The target is glycerol dehydratase from Eubacteriales, possibly just one domain of it.

Target sequence: MENQRKVSIMIYINENIKDLRKIEEVTYGIEEEGIPYTIVRSKEKLLVDLATLASMESKLDVGIGIDENFNAALYYAKLPEDYLLFKRELTYRLEDARTLGANAACMVKGVPFKMEGGSQ

Starting minibinder: MDIEKLLIELIKAMAEEDKERVGQLLFQLYIAVKNGQKEEALKRAEQYKKERGDEYVEKIIEFLRQ

This is the structural model for those sequences.
């Protein structure tokens, strides 16, 4: 049976999100690493559900979930439990959104994660 | 990749219930397996199990064998 999953990082955002600018910043982080992505609006409200569902729909096994309060997280479909990677709140720093996207791409590439945030 | 250090940090993160760090370390372990370190990781995890009988290392061995 042919698999209908996309060859891209899947980004599942809660359907109530209206301001897409923070979502775009995540996608810029992915684009900088040269990895394709697909955005899907979802009725799921829980961050863990958004991230895990996204990862299961990705042929690259990488999902990003973003809930209605702009909490975001990565998930890798091959992990045995719902271990969210990099759970971050995107409301305060666009740099966190960009780094989250870059780290999703790093998962696809199998390379070390980027250092997060501004250092002190 | 230093498998022994990775395993020690993973066990510690599991014991501390630091789920985000567990996820990051499990992913790093998965990558090490794909890069040819599966047998080394299993050998070290089995030895850790014999020395300490840790419930967390059992889960790691199960993960490595899938």
């Amino acid at each position: 049976m042919e698999n209908q999953r996309k060859v891209s990082i899947m980004i599942y955002i809660n359907e109530n999100i209206k301001d897409l600018r923070k979502i775009e910043e995540v996608t810029y982080g992915i684009e900088e690493e040269g990895i394709p992505y697909t955005i899907v609006r979802s009725k799921e409200k829980l961050l863990v559900d958004l991230a895990t569902l996204a990862s299961m729909e990705s042929k690259l096994d990488v999902g990003i979930g973003i809930d209605e309060n702009f909490n975001a997280a990565l998930y890798y479909a091959k992990l045995p439990e719902d271990y969210l990677l990099f759970k971050r709140e995107l409301t305060y720093r666009l740099e966190d959104a960009r780094t989250l996207g870059a780290n999703a791409a790093c998962m696809v590439k199998g390379v070390p994660f980027k250092m997060e945030g501004g250092s002190q | 990749m230093d498998i022994e250090k990775l395993l020690i940090e993973l066990i510690k993160a599991m014991a501390e219930e630091d789920k985000e760090r567990v996820g990051q370390l499990l992913f790093q372990l998965y990558i090490a397996v794909k890069n040819g370190q599966k047998e080394e990781a299993l050998k070290r995890a089995e030895q850790y199990k014999k020395e300490r009988g840790d419930e967390y290392v059992e889960k790691i061995i199960e993960f490595l064998r899938q």

Every structure and binding outcome here is a computer prediction, not a measurement.

## Mutant 1: positions 24, 26 and 30

The binder swaps are glutamine 24 to asparagine, leucine 26 to methionine and tyrosine 30 to phenylalanine. On the target, Gln24 rests against Leu85 and Phe86, Leu26 against Pro80 and Tyr83, and Tyr30 against Tyr76 and Lys78. The mutant ranks far worse than the starting design, our initial reference, and has no reliable pose. Even conservative swaps may disturb the fit when made together.

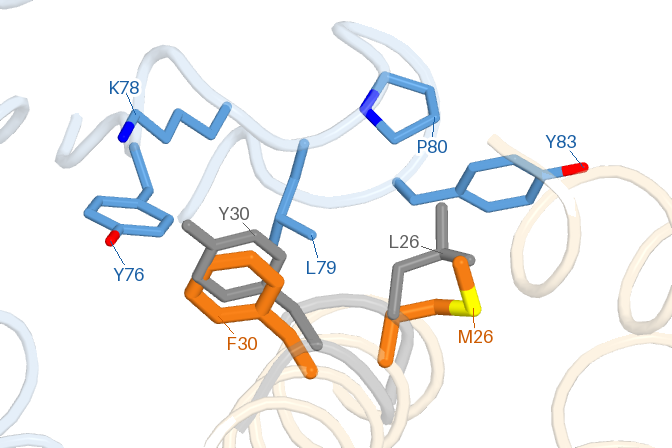
Tyrosine 30 to phenylalanine and leucine 26 to methionine near target Tyr76, Lys78, Pro80 and Tyr83, with old side chains gray, new ones orange and target residues blue. The close-ups each come from a single predicted structure, whose polar contacts are dashed; the description keeps to bonds found in a majority of the models.

## Mutant 2: positions 20 and 27

Here glutamate 20 goes to asparagine and phenylalanine 27 to tyrosine. Glu20 touches target Leu85 and Phe86, hydrogen-bonds to the Lys87 backbone and pairs with Arg88; Phe27 contacts target Tyr76, Met107 and Phe113. The predicted loss is large, with no dependable placement. Removing a salt bridge or pushing a hydroxyl into a greasy patch could each explain it.

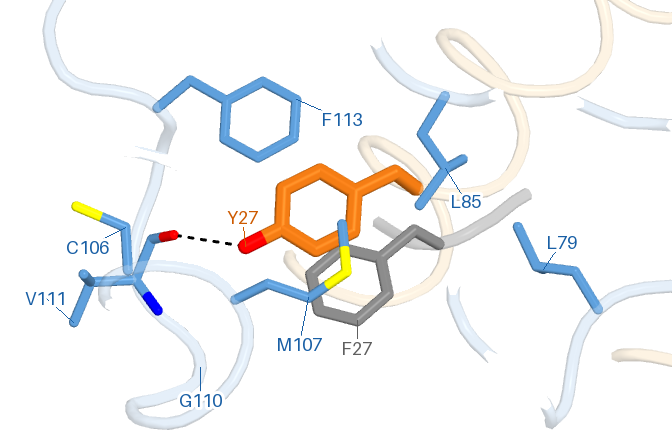
Phenylalanine 27 to tyrosine near target Met107 and Phe113.

## Mutant 3: positions 18, 23 and 30

This combines aspartate 18 to asparagine, glycine 23 to alanine and tyrosine 30 to aspartate. Asp18 has no lasting contact, Gly23 grazes target Leu79, Tyr83 and Leu85, and Tyr30 lies against target Tyr76 and Lys78.

It ranks better and becomes the reference. The pose shifts: Ala23 meets target Leu85, while Asp30 forms a salt bridge with target Lys78 and a hydrogen bond to Tyr76, despite the like-charged Asp61 nearby. Binder Glu20 loses its bridge to target Arg88. The new charge pair and helix-friendly alanine plausibly both help.

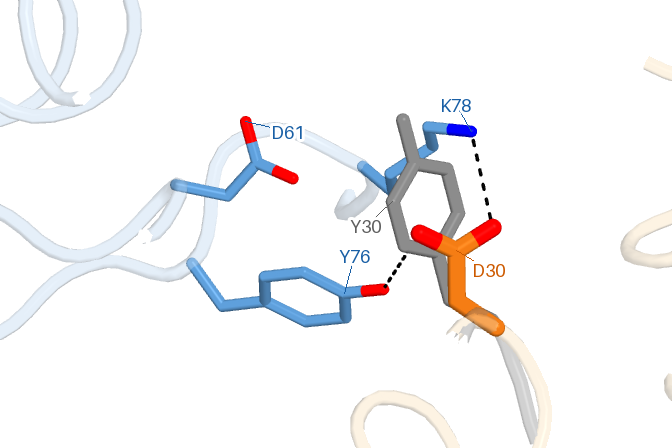
Tyrosine 30 to aspartate among target Asp61, Tyr76 and Lys78.

## Mutant 4: positions 28 and 30

The swaps are glutamine 28 to asparagine and aspartate 30 to serine. Gln28 only brushes target Gly110, whereas Asp30 engages target Tyr76 and Lys78. The pair is predicted to weaken binding sharply, leaving the pose uncertain. Serine cannot keep the salt bridge, which seems the likelier cause.

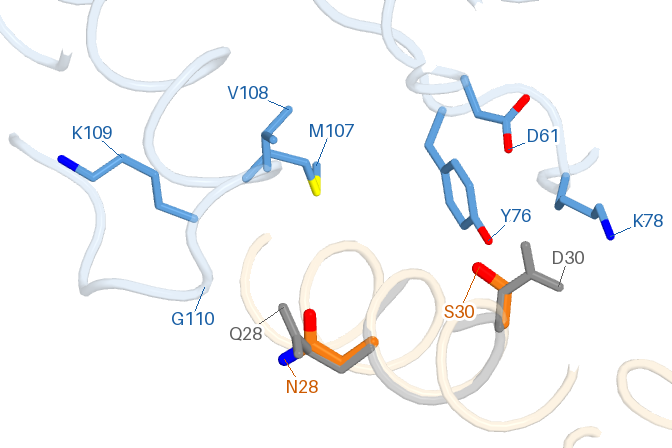
Aspartate 30 to serine and glutamine 28 to asparagine near target Lys78 and Gly110.

## Mutant 5: positions 27 and 30

Phenylalanine 27 goes to histidine and aspartate 30 to lysine. Phe27 now sits among target Val62, Tyr76, Met107 and Val108, and Asp30 pairs with target Lys78. This comes out far behind in the prediction, without a settled pose. Lysine may repel target Lys78, and histidine is probably too polar for its surroundings.

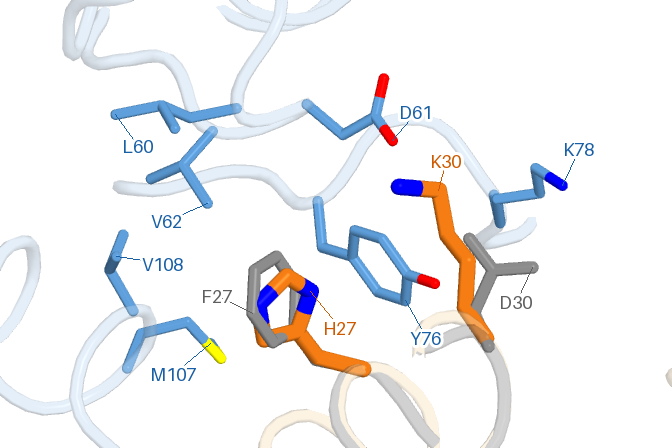
Phenylalanine 27 to histidine and aspartate 30 to lysine near target Tyr76, Lys78 and Met107.

## Mutant 6: positions 20, 22 and 27

Next come glutamate 20 to aspartate, valine 22 to glutamine and phenylalanine 27 to tyrosine. Glu20 lies along target Leu85, Phe86 and Phe113, Val22 skims target Tyr83, and Phe27 occupies the patch around target Met107. The mutant ranks far worse and cannot be placed reliably. Tyr27 is again suspect, though shortening residue 20 may also cost packing.

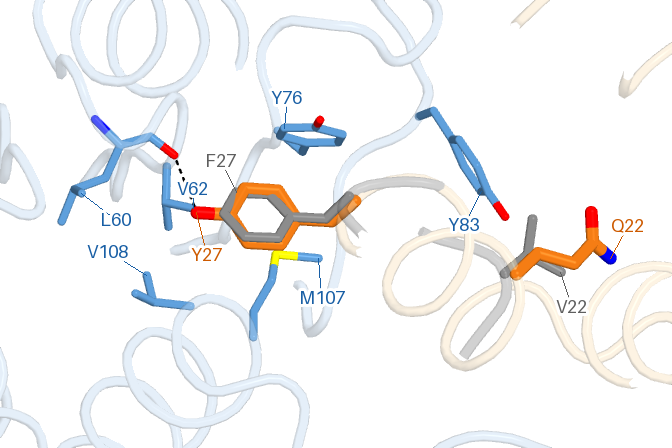
Phenylalanine 27 to tyrosine and valine 22 to glutamine near target Tyr76, Tyr83 and Met107.

## Mutant 7: positions 19, 23 and 26

This one has lysine 19 to aspartate, alanine 23 to serine and leucine 26 to isoleucine. Lys19 contacts target Tyr83, Leu85 and the Leu84 backbone, Ala23 touches target Leu85, and Leu26 grazes target Tyr76 and Leu79. A large predicted loss follows, with no convincing pose. Aspartate lacks lysine's reach and hydrogen-bond donor, and serine may suit the leucine contact poorly.

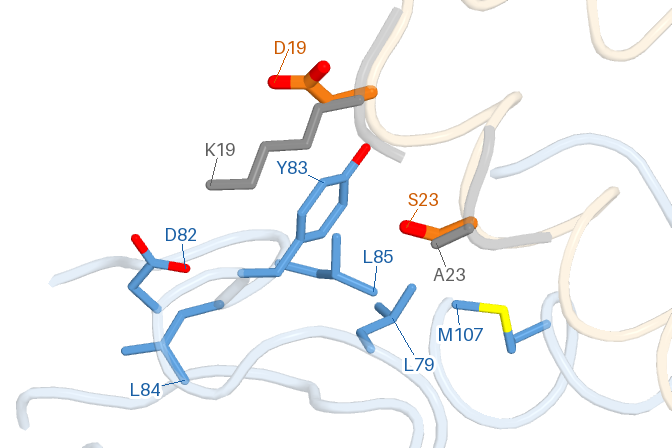
Alanine 23 to serine and lysine 19 to aspartate near target Tyr83, Leu84 and Leu85.

## Mutant 8: positions 59 and 63

On the binder's fourth helix, lysine 59 goes to histidine and phenylalanine 63 to glutamine. Lys59 has no consistent partner, while Phe63 leans on target Tyr76 and Lys78.

The pair is predicted to strengthen binding, and both swaps join the reference. His59 hydrogen-bonds to the backbone of target Lys78 and rests on Pro80, and Gln63 keeps the Lys78 contact. Binder Ala23 also reaches target Met107, though Lys19 loses its bond to the target's Leu84 backbone. A new foothold on this loop could explain the gain, but neither swap is tested alone.

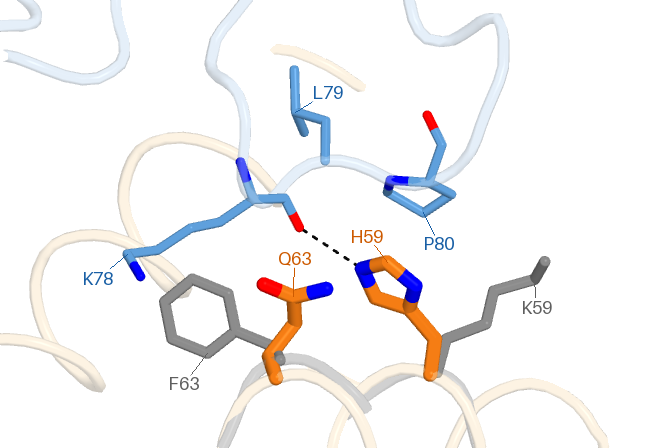
Phenylalanine 63 to glutamine and lysine 59 to histidine beside target Lys78, Leu79 and Pro80.

## Mutant 9: positions 27, 59 and 63

Phenylalanine 27 to asparagine comes with two reversions, histidine 59 to lysine and glutamine 63 to phenylalanine. Phe27 contacts target Tyr76 and Met107 through Gly110; the other two hold the target's Lys78 loop. It ranks far worse, and the pose becomes unreliable. Earlier designs dock with Lys59 and Phe63, which points toward the small, polar Asn27.

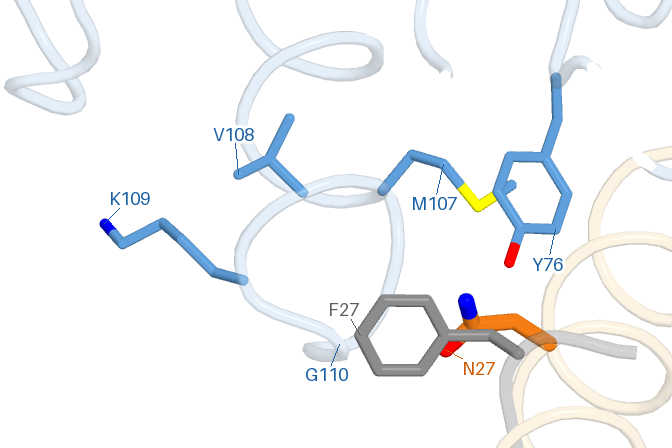
Phenylalanine 27 to asparagine near target Tyr76, Met107 and Val108.

## Mutant 10: position 14

The only swap is methionine 14 to phenylalanine, where the methionine just brushes target Pro80 and Tyr83. It comes out ahead in the prediction and is carried forward. Phe14 now sits firmly against both residues, and this time the credit belongs to one swap. A flat, rigid ring probably matches proline and tyrosine better than a flexible chain does.

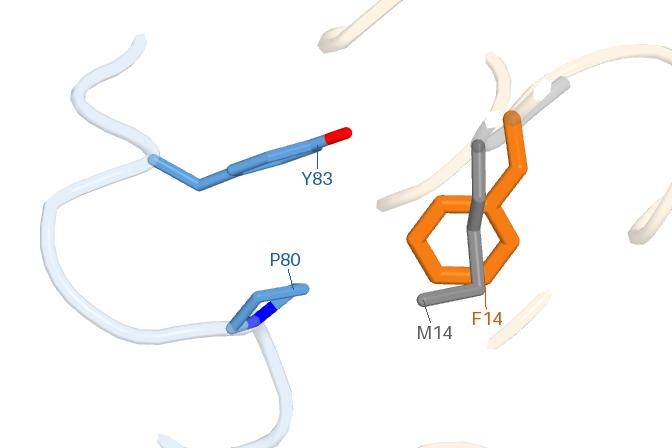
Methionine 14 to phenylalanine beside target Pro80 and Tyr83.

## Mutant 11: positions 22, 26 and 59

The swaps are valine 22 to methionine, leucine 26 to lysine and histidine 59 to tryptophan. Val22 and Leu26 both touch target Leu79, Val22 also meets Tyr83, and His59 holds target Lys78 and Pro80. Predicted binding weakens greatly, with no trustworthy pose. Lysine brings charge to a nonpolar contact, and tryptophan may crowd the loop.

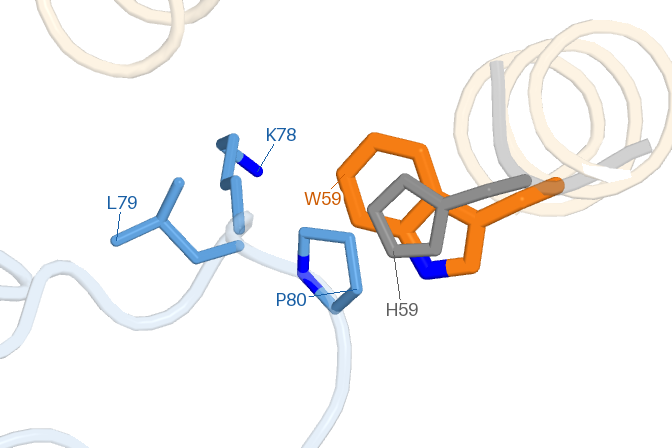
Histidine 59 to tryptophan beside target Lys78, Leu79 and Pro80.

## Mutant 12: positions 20, 23 and 59

Glutamate 20 goes to isoleucine, alanine 23 to leucine and histidine 59 to valine. Glu20 lies on target Phe86 and Phe113, Ala23 among target Leu79, Leu85 and Met107, and His59 against target Lys78 and Pro80. The mutant falls far behind in the prediction and finds no clear placement. Leucine may overfill alanine's space, and valine's side chain cannot hydrogen-bond.

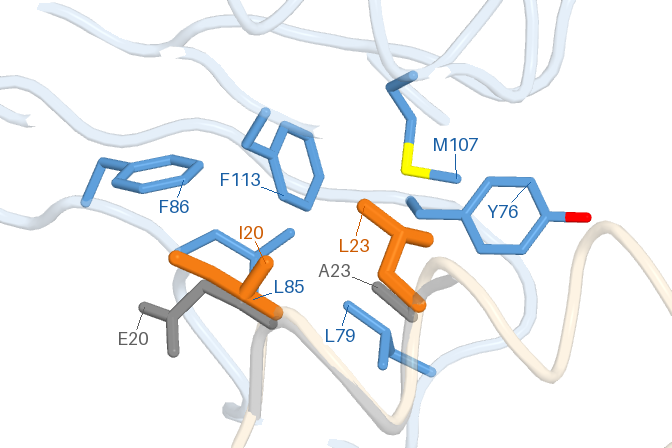
Alanine 23 to leucine and glutamate 20 to isoleucine near target Leu85, Met107 and Phe113.

## Mutant 13: positions 14, 20 and 24

This joins phenylalanine 14 to leucine, glutamate 20 to glutamine and glutamine 24 to isoleucine. Phe14 covers target Pro80 and Tyr83, Glu20 touches target Phe86 and Phe113, and Gln24 meets target Phe113 and hydrogen-bonds to the Val111 backbone. The predicted loss is large and the pose doubtful. Giving up either the ring or that hydrogen bond could contribute.

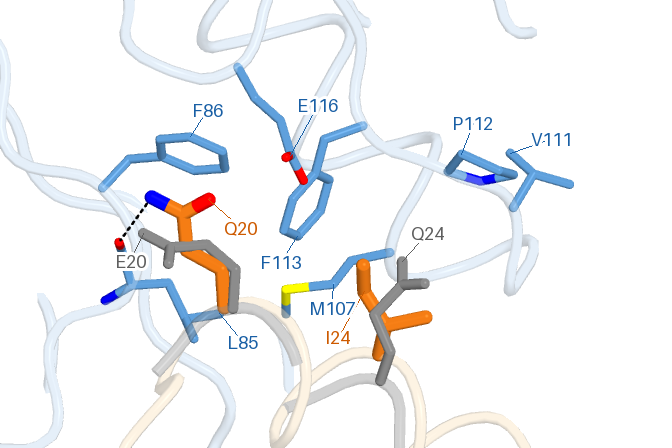
Glutamate 20 to glutamine and glutamine 24 to isoleucine near target Phe86, Val111 and Phe113.

## Mutant 14: positions 17 and 19

Here we have glutamate 17 to asparagine and lysine 19 to arginine. Glu17 makes no lasting contact, and Lys19 rests on target Tyr83. The mutant ranks about level, so the reference stays. Asn17 hydrogen-bonds to target Tyr83 and Arg19 to the target's Leu84 backbone, but such bonds may merely replace ones to water.

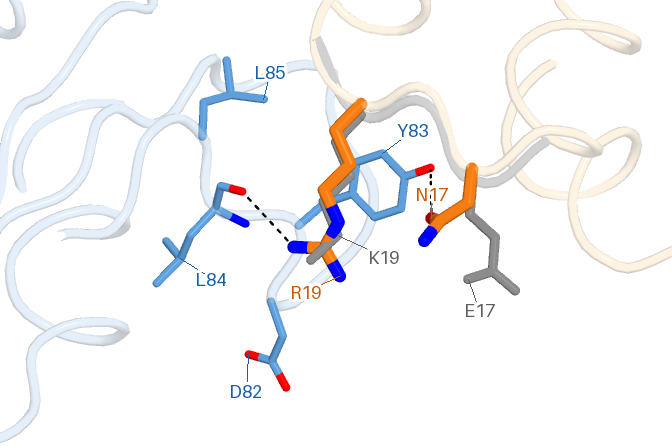
Lysine 19 to arginine and glutamate 17 to asparagine near target Tyr83 and Leu84.

## Mutant 15: positions 8, 19 and 47

Lysine 19 to arginine returns, with isoleucine 8 to glutamate and glutamine 47 to glutamate. Of these, only Lys19 steadily touches the target, at Tyr83.

The result is a predicted gain, and all three swaps enter the reference. Arg19 again bonds to the target's Leu84 backbone, and binder His59 picks up target Leu79. Neither glutamate makes a steady contact, and Arg19 also appears in the level-ranking mutant 14, so the contacts do not fully explain the gain.

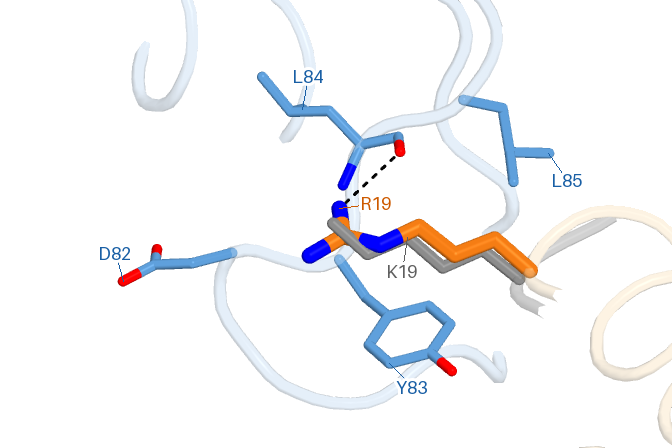
Lysine 19 to arginine near target Tyr83 and Leu84.

## Mutant 16: positions 14, 23 and 63

The swaps are phenylalanine 14 to leucine, alanine 23 to isoleucine and glutamine 63 to asparagine. On the target, Phe14 touches Pro80 and Tyr83, Ala23 meets Leu79, Leu85 and Met107, and Gln63 contacts Lys78. It ranks far worse, with no reliable docking. Bulk at position 23 may again be a problem, although the ring at 14 is also gone.

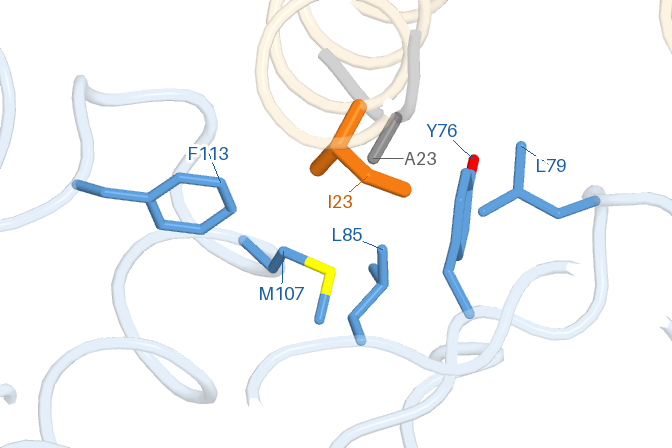
Alanine 23 to isoleucine among target Leu79, Leu85 and Met107.

## Mutant 17: positions 14 and 22

Phenylalanine 14 goes to histidine and valine 22 to tyrosine. Both original residues touch target Tyr83, and Phe14 also covers Pro80. The pair is predicted to weaken binding greatly. Tyr22 reaches target Leu79 as well as Tyr83, but His14 has no steady contact. Histidine may be too polar here, or the larger tyrosine may displace it.

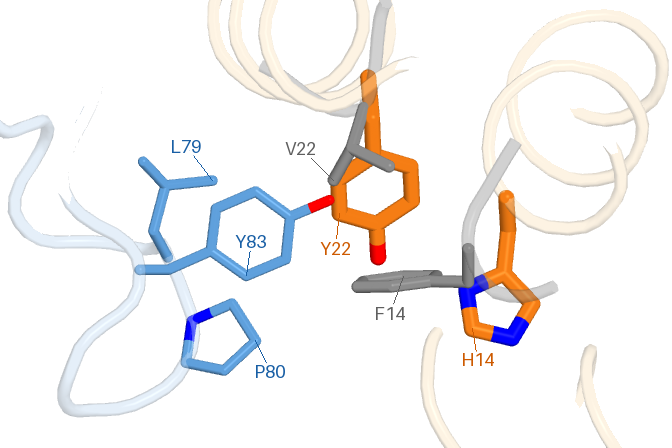
Valine 22 to tyrosine and phenylalanine 14 to histidine near target Leu79, Pro80 and Tyr83.

## Mutant 18: positions 14, 19 and 27

This combines phenylalanine 14 to methionine, arginine 19 to proline and phenylalanine 27 to histidine. Phe14 and Arg19 contact target Tyr83 and its neighbors, while Phe27 fills the patch around target Met107. It comes out far behind in the prediction, lacking a credible pose. Mutant 10 already favors phenylalanine over methionine at 14, and proline cannot supply arginine's hydrogen bond.

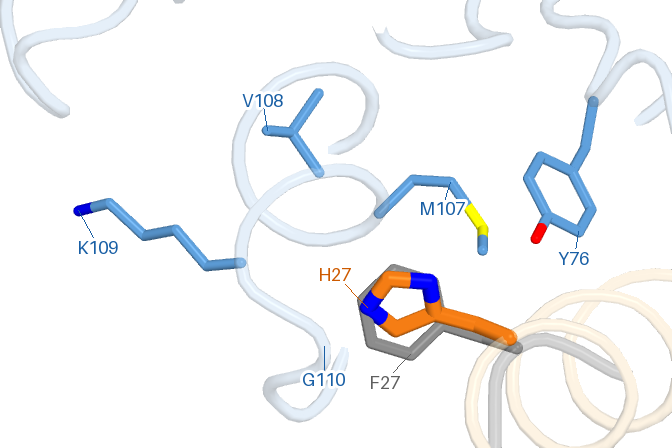
Phenylalanine 27 to histidine near target Tyr76, Met107 and Val108.

## Mutant 19: positions 27 and 63

The swaps are phenylalanine 27 to methionine and glutamine 63 to isoleucine. Phe27 spans target Tyr76 and Met107 through Gly110, and Gln63 touches target Lys78. The predicted loss is large. Ile63 keeps its contact, but Met27 no longer reaches target Lys109 or Gly110, and binder Ala23 and His59 slip off target Met107 and Leu79, respectively. This suggests the ring's shape matters as well as its greasiness.

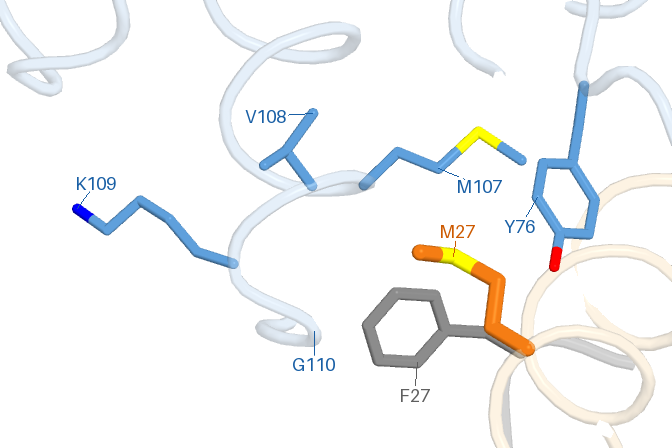
Phenylalanine 27 to methionine near target Tyr76 and Met107 through Gly110.

## What the target wants

The best design is mutant 15, which ranks far better than the start and has a confidently predicted interface.

Final sequence: MDIEKLLEELIKAFAEENRERVAQLLFQLDIAVKNGQKEEALKRAEEYKKERGDEYVEHIIEQLRQ

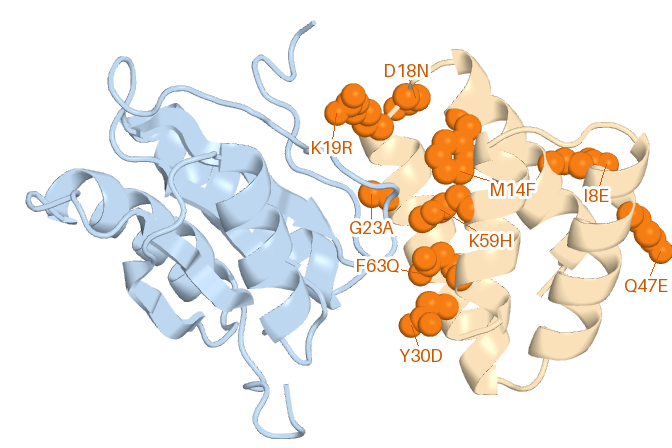
The final complex, with the target pale blue, the binder pale orange and side chains that differ from the start as orange spheres.

The predictions favor two phenylalanines on the binder: Phe14 against target Pro80 and Tyr83, and Phe27 against target Tyr76 and Met107 through Gly110. Only Phe14 is supported by a single swap, but every mutant replacing either ring ranks far worse.

Between them, the favored binder has a small Ala23 facing target Leu79, Leu85 and Met107, flanked by nonpolar Val22 and Leu26. Its longer Glu20 and Gln24 reach target Phe113, and Arg19 lies on target Tyr83 while bonding to the Leu84 backbone. Around target Lys78, the preferred set is polar: Asp30 for the salt bridge, His59 for the backbone hydrogen bond and Gln63 alongside.

The predictions argue against polar replacements for either ring, bulky or polar residues at 23, and removing the negative charge at 30. Those warnings come from combined swaps, so none is established on its own.